Scientist: The target is a type II toxin-antitoxin mRNA interferase toxin of the RelE/StbE family, from Thermodesulfobacteriota: MAWKVEFSNVAERQIHKLDRHVQQRIIDWLSDRIEGCKDPRHFGEPLKGGKAGFWRYRIGNYRILCELQDDRLVVLALNVGHRREIYSRKR

The starting nanobody, numbered sequentially, is: QVQLVESGGGLVQAGGSLRLSCAASGSIDNYFRMGWYRQAPGKQRELVAAILLGRIIKYADSVKGRFTLSRDNAKNTVYLQMNSLKPEDTAVYYCNVVAEDEYWGQGTQVTVSS

Folding the sequences together gives this model.
Amino acid sequence: MAWKVEFSNVAERQIHKLDRHVQQRIIDWLSDRIEGCKDPRHFGEPLKGGKAGFWRYRIGNYRILCELQDDRLVVLALNVGHRREIYSRKR
Amino acid sequence: QVQLVESGGGLVQAGGSLRLSCAASGSIDNYFRMGWYRQAPGKQRELVAAILLGRIIKYADSVKGRFTLSRDNAKNTVYLQMNSLKPEDTAVYYCNVVAEDEYWGQGTQVTVSS
Repeated sequence: MAWKVEFSNVAERQIHKLDRHVQQRIIDWLSDRIEGCKDPRHFGEPLKGGKAGFWRYRIGNYRILCELQDDRLVVLALNVGHRREIYSRKR
Repeated sequence: QVQLVESGGGLVQAGGSLRLSCAASGSIDNYFRMGWYRQAPGKQRELVAAILLGRIIKYADSVKGRFTLSRDNAKNTVYLQMNSLKPEDTAVYYCNVVAEDEYWGQGTQVTVSS
């Protein structure tokens, strides 16, 4: 039984707004390591702070919040963000 | 500007098969998303199947196991193989590409009779 990657509409829109090479890097990483894998928890880390069932992958400066759905063998990407977003918000 | 050419729709008996094609003017690997939506009369347009950056394929739950999305990079074409067709699959099927902007084909009618 092999796991698959899926994306929420929010995650797709967030990725679509990134530069093309970043889009490709994220999709390639997930496709190379998570699509077809036996254990999506081999990579990444669980979220701390009580959000049970949520998992996070780091791909360069980007973080991907996921829900691991064991009953469907699906890693659902929920959000994508840059770790330094707060520093770029200066007016 | 993305150009899309759809083909393969038609009338088929329930349980039958059809294969839709959509040829694009650019490389499938360079489109953020390419695939198929459908719209039945009086219903909202819904995703059927799509491929992201040429790598990750998604399907609507209602078609999993019956429909297969595939591609031919040399022809910049995606195919939707539709097996075990049901009357509920009757709709206009649209090729869709998301690059910087979103593009749609003209639509092709698929009609599945009992």

Colleague: All structures and binding outcomes here are computational predictions, not measurements.

Scientist: The first trial is N30->R + I56->H + A99->Y. Binder N30 hydrogen-bonds to target R20, I56 rests on target V5, F7, I27 and S31, and A99's backbone bonds to target H16. Improvement or regression?

Colleague: A large predicted regression, with no reliable pose. Polar histidine may suit that greasy patch poorly, but no swap is isolated. The starting design remains the parent, our best so far.

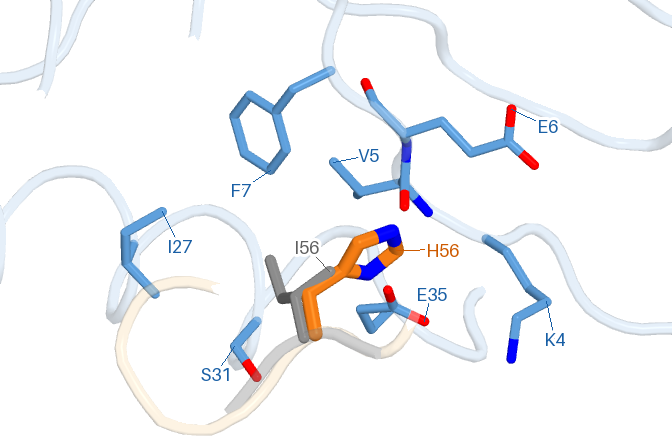
I56->H overlaid on the parent near target V5, F7 and I27, with the old side chain gray, the new orange and target residues blue. Only one of the repeated predictions is pictured each time, with dashes for its possible hydrogen bonds; some don't hold up in repeat predictions, and the text doesn't count them.

Scientist: Take F32->K + R33->Q + I56->E. In CDR1, F32 lies against target E12, I15, H16 and Q23, and R33 salt-bridges E12. I56 covers the patch around target F7. Which way would predicted binding move?

Colleague: Sharply downward, most likely; no convincing complex forms. Charging two hydrophobic positions and removing a salt bridge could all contribute.

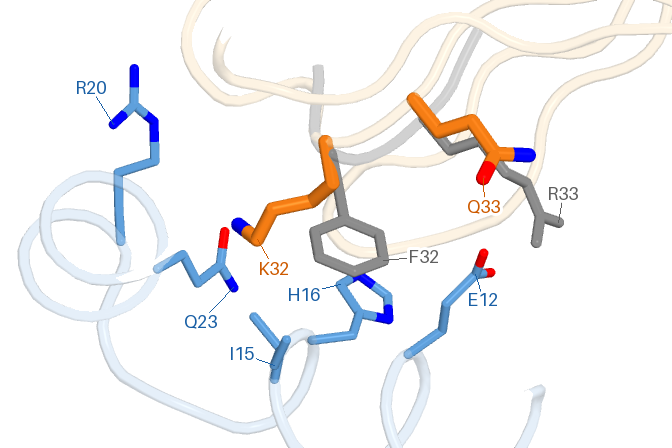
F32->K and R33->Q overlaid on the parent near target E12, I15 and H16.

Scientist: How does R33->Y alone fare, replacing that partner of target E12?

Colleague: Far worse in the prediction, without a dependable pose. Tyrosine can hydrogen-bond but lacks a positive charge, so the ion pair probably matters.

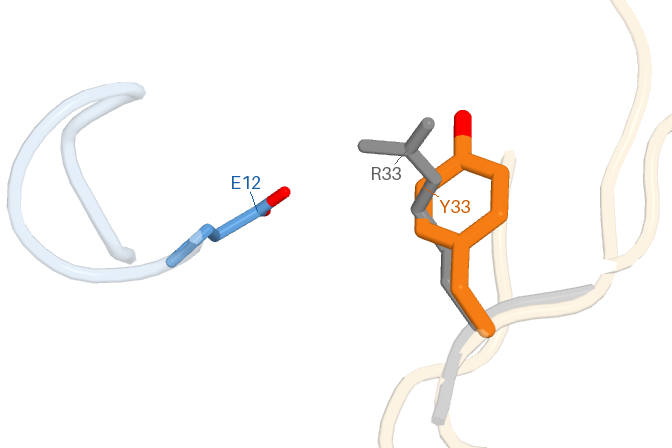
R33->Y overlaid on the parent beside target E12.

Scientist: In CDR2, L53 touches target Q23 and I27. Going by the predictions, is L53->F worth synthesizing for tighter binding?

Colleague: No, it is predicted to bind much worse, and its placement is uncertain. The ring is still hydrophobic, but may be too bulky against this helix.

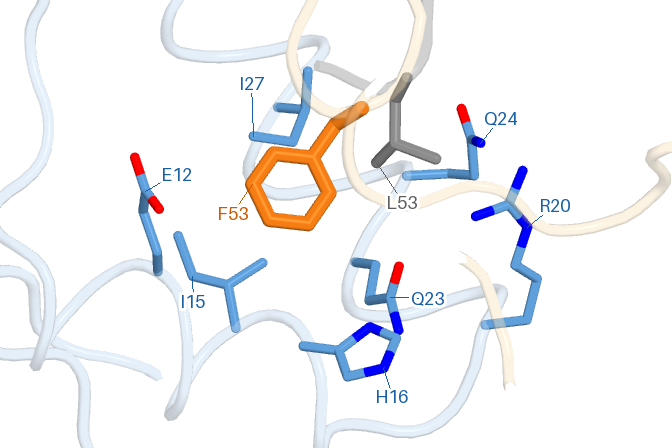
L53->F near target Q23, Q24 and I27.

Scientist: Consider N30->Q + L53->H + R55->V. N30 bonds to target R20, and L53 meets Q23 and I27. R55 lies along target I27, hydrogen-bonds to S31 and salt-bridges D28 and D32. Is computed affinity gained or lost?

Colleague: Predicted affinity falls steeply, and no clear pose emerges. Valine cannot pair with the aspartates, though the other swaps may share the blame.

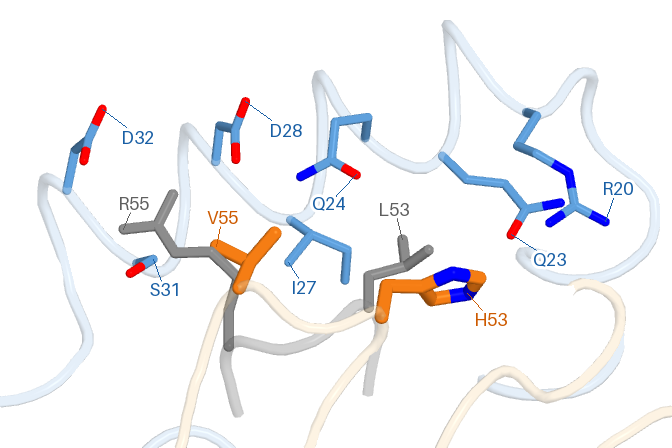
R55->V and L53->H near target I27, D28, S31 and D32.

Scientist: K58 in CDR2 also salt-bridges target E12. Is K58->Y expected to bind worse?

Colleague: No, it is predicted to bind better, and it becomes the parent. Y58 hydrogen-bonds to E12. Binder L53 adds contact with target R20, and R55 with D28, although N30 loses a hydrogen bond to R20 and binder D61 nears the similarly charged target E6. With R33 already pairing with E12, a second positive charge may be dispensable.

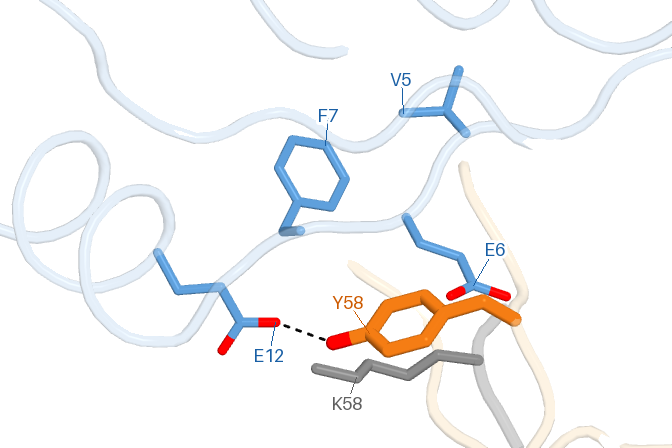
K58->Y near target E6, F7 and E12.

Scientist: Now L52->Y + L53->K + R55->G. L52 touches target F7, L53 spans R20, Q23, Q24 and I27, and R55 holds D28, S31 and D32. Does that improve on the parent or regress?

Colleague: It regresses in the model. Y52 reaches target F7, E12 and I27 and hydrogen-bonds to E12, but K53 only grazes I27 and G55 has no lasting contact. Binder D29 and Y58 also lose their bonds to target R20 and E12. The weakened hold on the helix plausibly outweighs anything tyrosine adds.

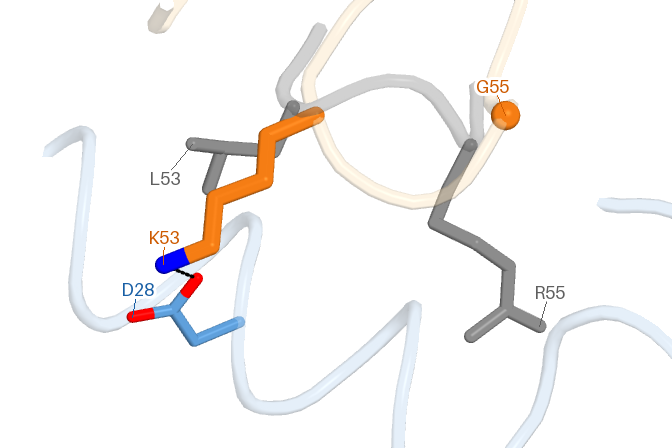
L53->K and R55->G near target D28, with the parent overlaid on the variant.

Scientist: Suppose the parent acquires only R55->G, at the position pairing with target D28 and D32. Where does modelled binding go?

Colleague: Most likely far down, with no trustworthy pose. Glycine surrenders the salt bridges, hydrogen bond and packing together. The contacts don't explain why it does less harm in the preceding combination.

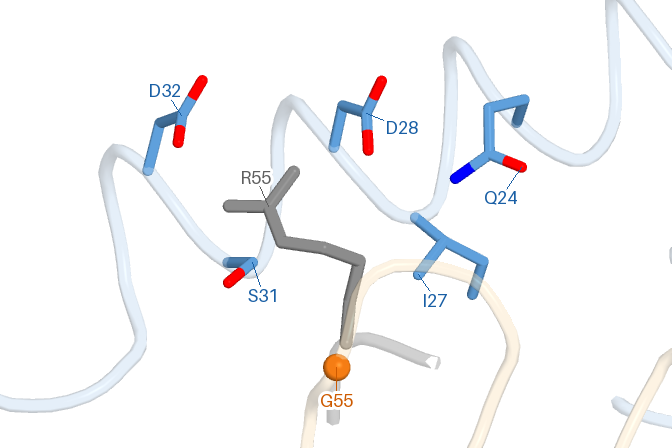
R55->G overlaid on the parent near target I27, D28, S31 and D32.

Scientist: V98 in CDR3 leans on target H16. How does V98->E compare with the parent?

Colleague: It fares worse, as modelled. E98 still leans on H16, so the contacts offer no clear explanation.

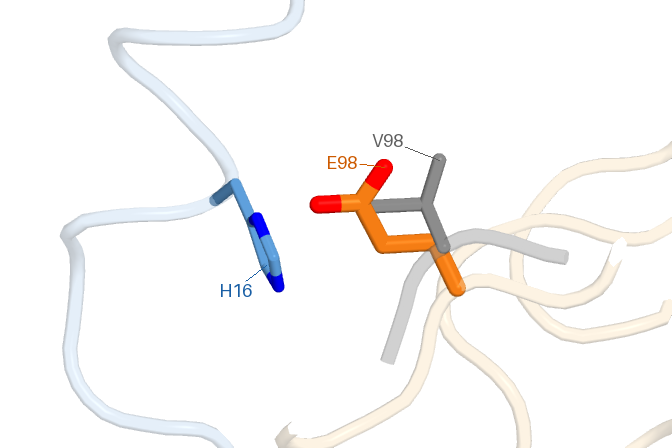
V98->E beside target H16.

Scientist: Next is I56->L + Y58->H + Y59->F. I56 contacts target V5, F7, I27, L30, S31 and E35, Y58 bonds to E12, and Y59 has no regular partner. Do the predictions make it worth synthesizing for tighter binding?

Colleague: No, it is predicted to bind worse. L56 keeps the patch except for target L30, H58 rests on E6 instead of bonding to E12, and F59 stays uninvolved. Binder I57 gains a backbone bond to target K4, while R55 loses its bond to S31. The loop may fit less snugly, but no single swap can be blamed.

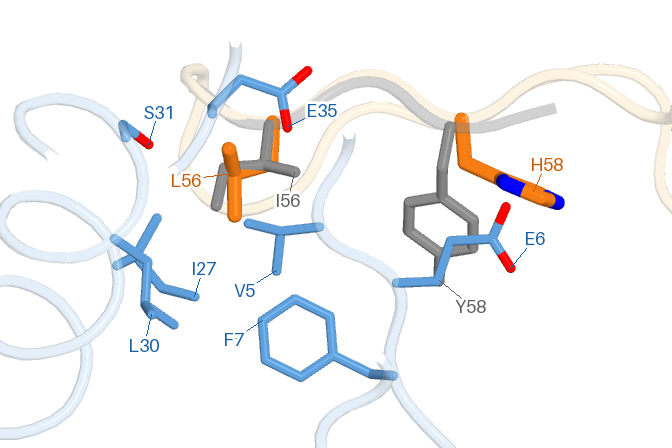
I56->L and Y58->H near target V5, E6, F7 and L30.

Scientist: What about N30->Q + F32->K + E100->L? N30's backbone bonds to target R20, F32 sits against E12, I15, H16 and Q23, and E100 just brushes H16. Does predicted affinity rise or fall?

Colleague: It is expected to fall heavily, with no credible pose. Losing the aromatic ring is one plausible cause among the three.

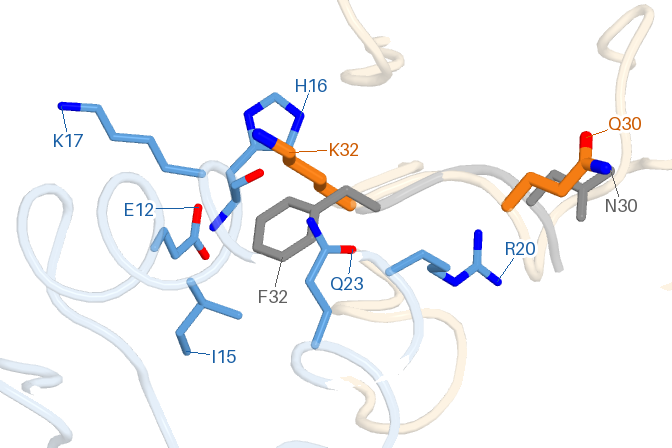
F32->K and N30->Q overlaid on the parent near target I15, H16 and R20.

Scientist: Is L53->V, where leucine spans target R20, Q23, Q24 and I27, expected to bind worse?

Colleague: Yes, worse by prediction. Valine keeps Q24 and I27 but no longer reaches R20 or Q23. Since phenylalanine also does poorly, leucine's size and shape seem to matter.

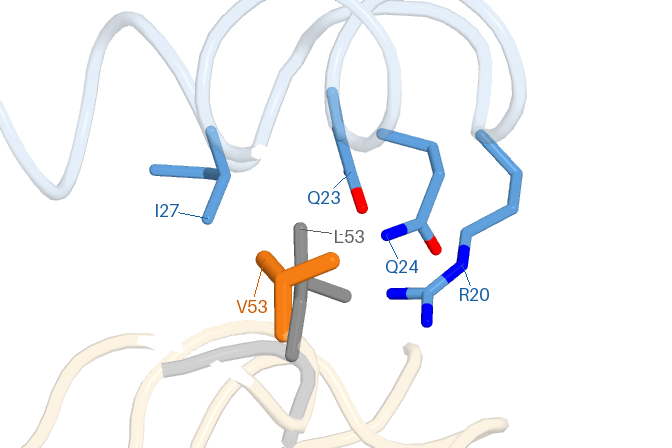
L53->V near target R20, Q23, Q24 and I27.

Scientist: Then L52->F + L53->F + R55->S. L52 meets target F7, L53 the helix from R20 to I27, and R55 the aspartates D28 and D32. An improvement or a regression?

Colleague: A severe computed regression, and the nanobody lands in a different pose. F52 touches target V10 and N79. F53 contacts Y62, V80, G81 and H82, with a backbone bond to Q14, and S55 skims K17. Those contacts likely reflect losing the original fit more than finding a useful site.

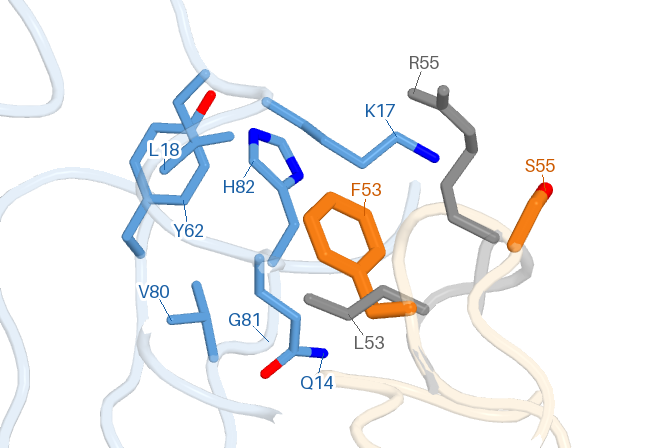
L53->F and R55->S near target Q14, K17, Y62 and H82, with the parent overlaid on the variant.

Scientist: Imagine L53->N + R55->I + Y58->R, replacing the leucine on target I27, the arginine on D28 and D32, and the tyrosine bonded to E12. Which direction does computed binding take?

Colleague: Steeply downward, the prediction says, with no settled pose. Asparagine makes a hydrophobic contact polar and isoleucine cannot form salt bridges. The effect of R58 can't be separated from theirs.

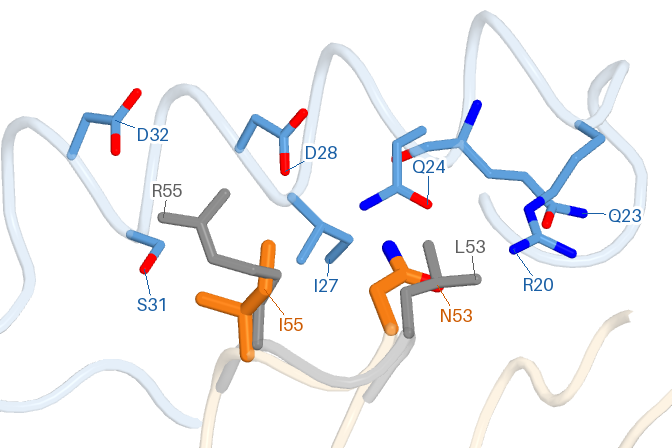
L53->N and R55->I overlaid on the parent near target Q23, I27, D28 and D32.

Scientist: How does L52->E fare, at the contact with target F7?

Colleague: Much worse in the model, which finds no firm placement. A carboxylate probably suits neither the hydrophobic F7 nor the nearby negative target E12.

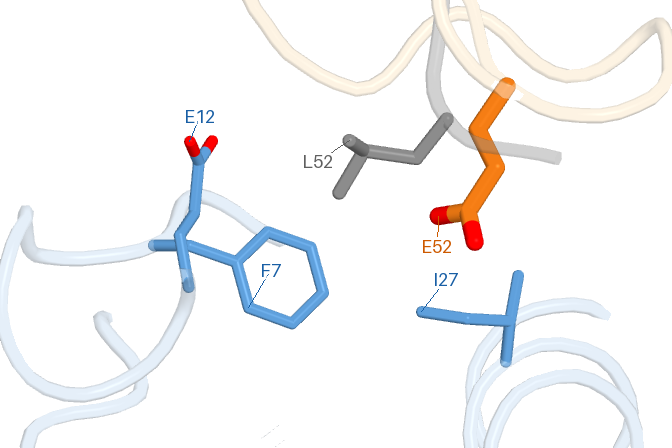
L52->E overlaid on the parent near target F7, E12 and I27.

Scientist: Is F32->L worth making, given the ring's contacts with target E12, I15, H16 and Q23?

Colleague: No, predicted binding is far weaker and the pose is doubtful. Hydrophobicity alone seems insufficient; the broad, flat ring may be needed to cover that stretch.

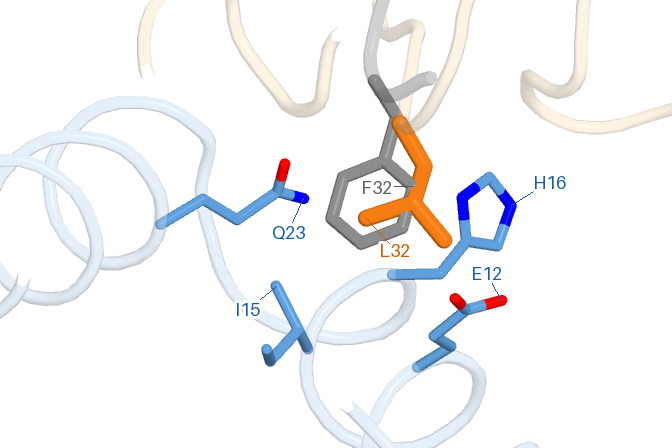
F32->L near target E12, I15, H16 and Q23.

Scientist: And F32->R, against those same target residues? Does it gain or lose modelled affinity?

Colleague: It loses a great deal of predicted affinity, with no reliable complex. Arginine could in principle pair with target E12, but apparently cannot replace the ring's packing, which also fits the leucine and lysine variants.

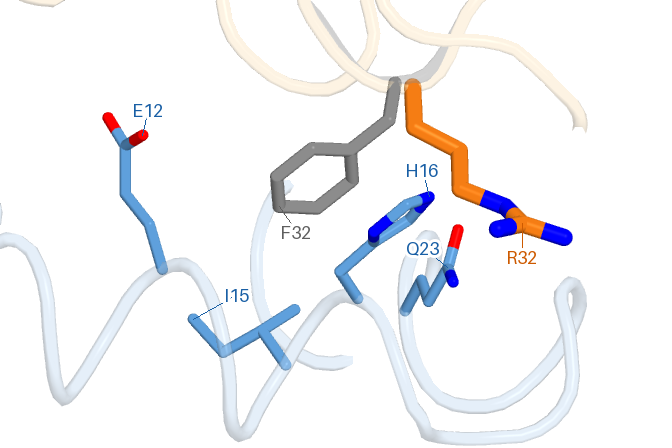
F32->R overlaid on the parent near target E12, I15, H16 and Q23.

Scientist: Take Y31->F + L52->Y + V98->E. Y31 grazes target R20, L52 touches F7 and V98 touches H16. Is this predicted to bind worse?

Colleague: No, better by prediction, so it is the new parent. F31 makes no persistent contact, and E98 stays on target H16. Y52 contacts F7 and E12 and hydrogen-bonds to E12, while binder Y58 gives up its bond to E12 and F32 leaves target Q23. Tyrosine may suit position 52 by offering F7 a ring and E12 a hydroxyl. Still, it is never tested alone, and V98->E by itself is unfavorable, so the credit belongs to the combination.

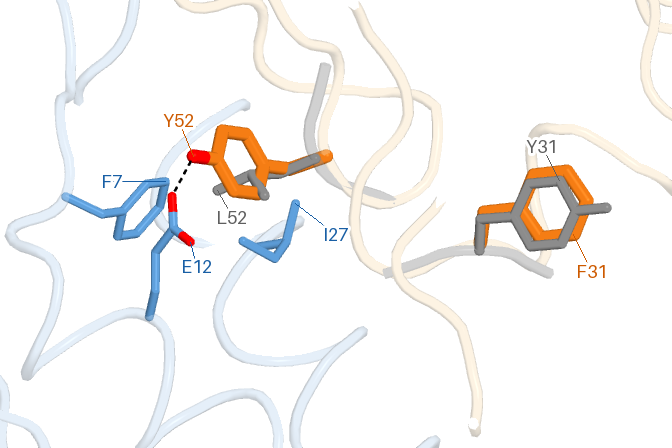
L52->Y and Y31->F, with target F7, E12 and I27.

Scientist: On this parent, R55 still engages target I27, D28, S31 and D32. Is R55->G an improvement or a regression here?

Colleague: A large predicted regression, again without a dependable pose. The newly acquired swaps apparently cannot make up for losing the arginine.

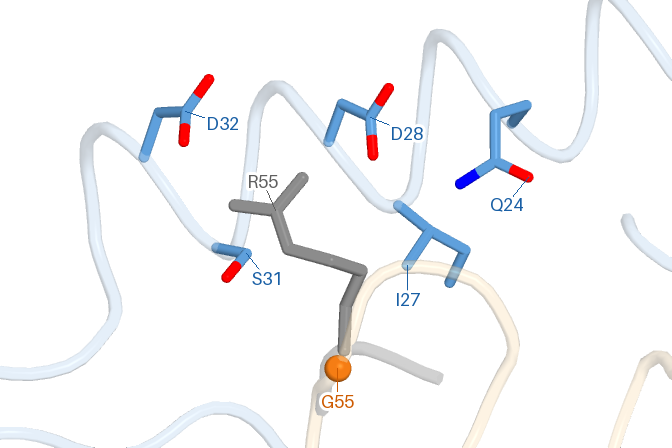
R55->G overlaid on the parent near target I27, D28, S31 and D32.

Scientist: Which design is best overall?

Colleague: The one carrying Y31->F + L52->Y + K58->Y + V98->E. It is predicted to bind better than the start, with moderate confidence in its interface: QVQLVESGGGLVQAGGSLRLSCAASGSIDNFFRMGWYRQAPGKQRELVAAIYLGRIIYYADSVKGRFTLSRDNAKNTVYLQMNSLKPEDTAVYYCNVEAEDEYWGQGTQVTVSS

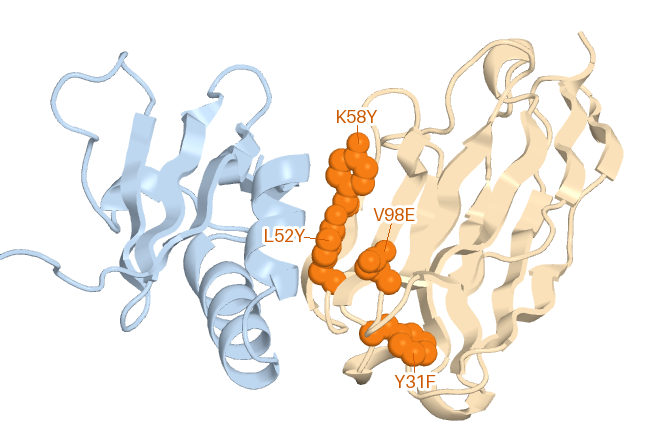
The whole final complex, with the target pale blue, the binder pale orange and side chains that differ from the start as orange spheres.

Scientist: So what does this target want from a binder?

Colleague: The predictions favor close-fitting hydrophobic side chains flanked by arginines. Single swaps support keeping binder F32 against target I15 and H16, leucine at 53 along the helix from target R20 to I27, R33 paired with target E12, and R55 paired with target D28 and D32. Binder I56 covers the hydrophobic patch of target V5, F7, I27 and L30, though it is only ever changed in combinations.

Tyrosine is favored over lysine at binder 58, where it ends up against target E6. In the best combination, another tyrosine at 52 bridges target F7 and E12. The evidence for F31 and E98 is weaker.

The predictions argue against removing either arginine, replacing the ring at 32 with leucine or a positive charge, making 53 smaller or bulkier, and putting an acid at 52.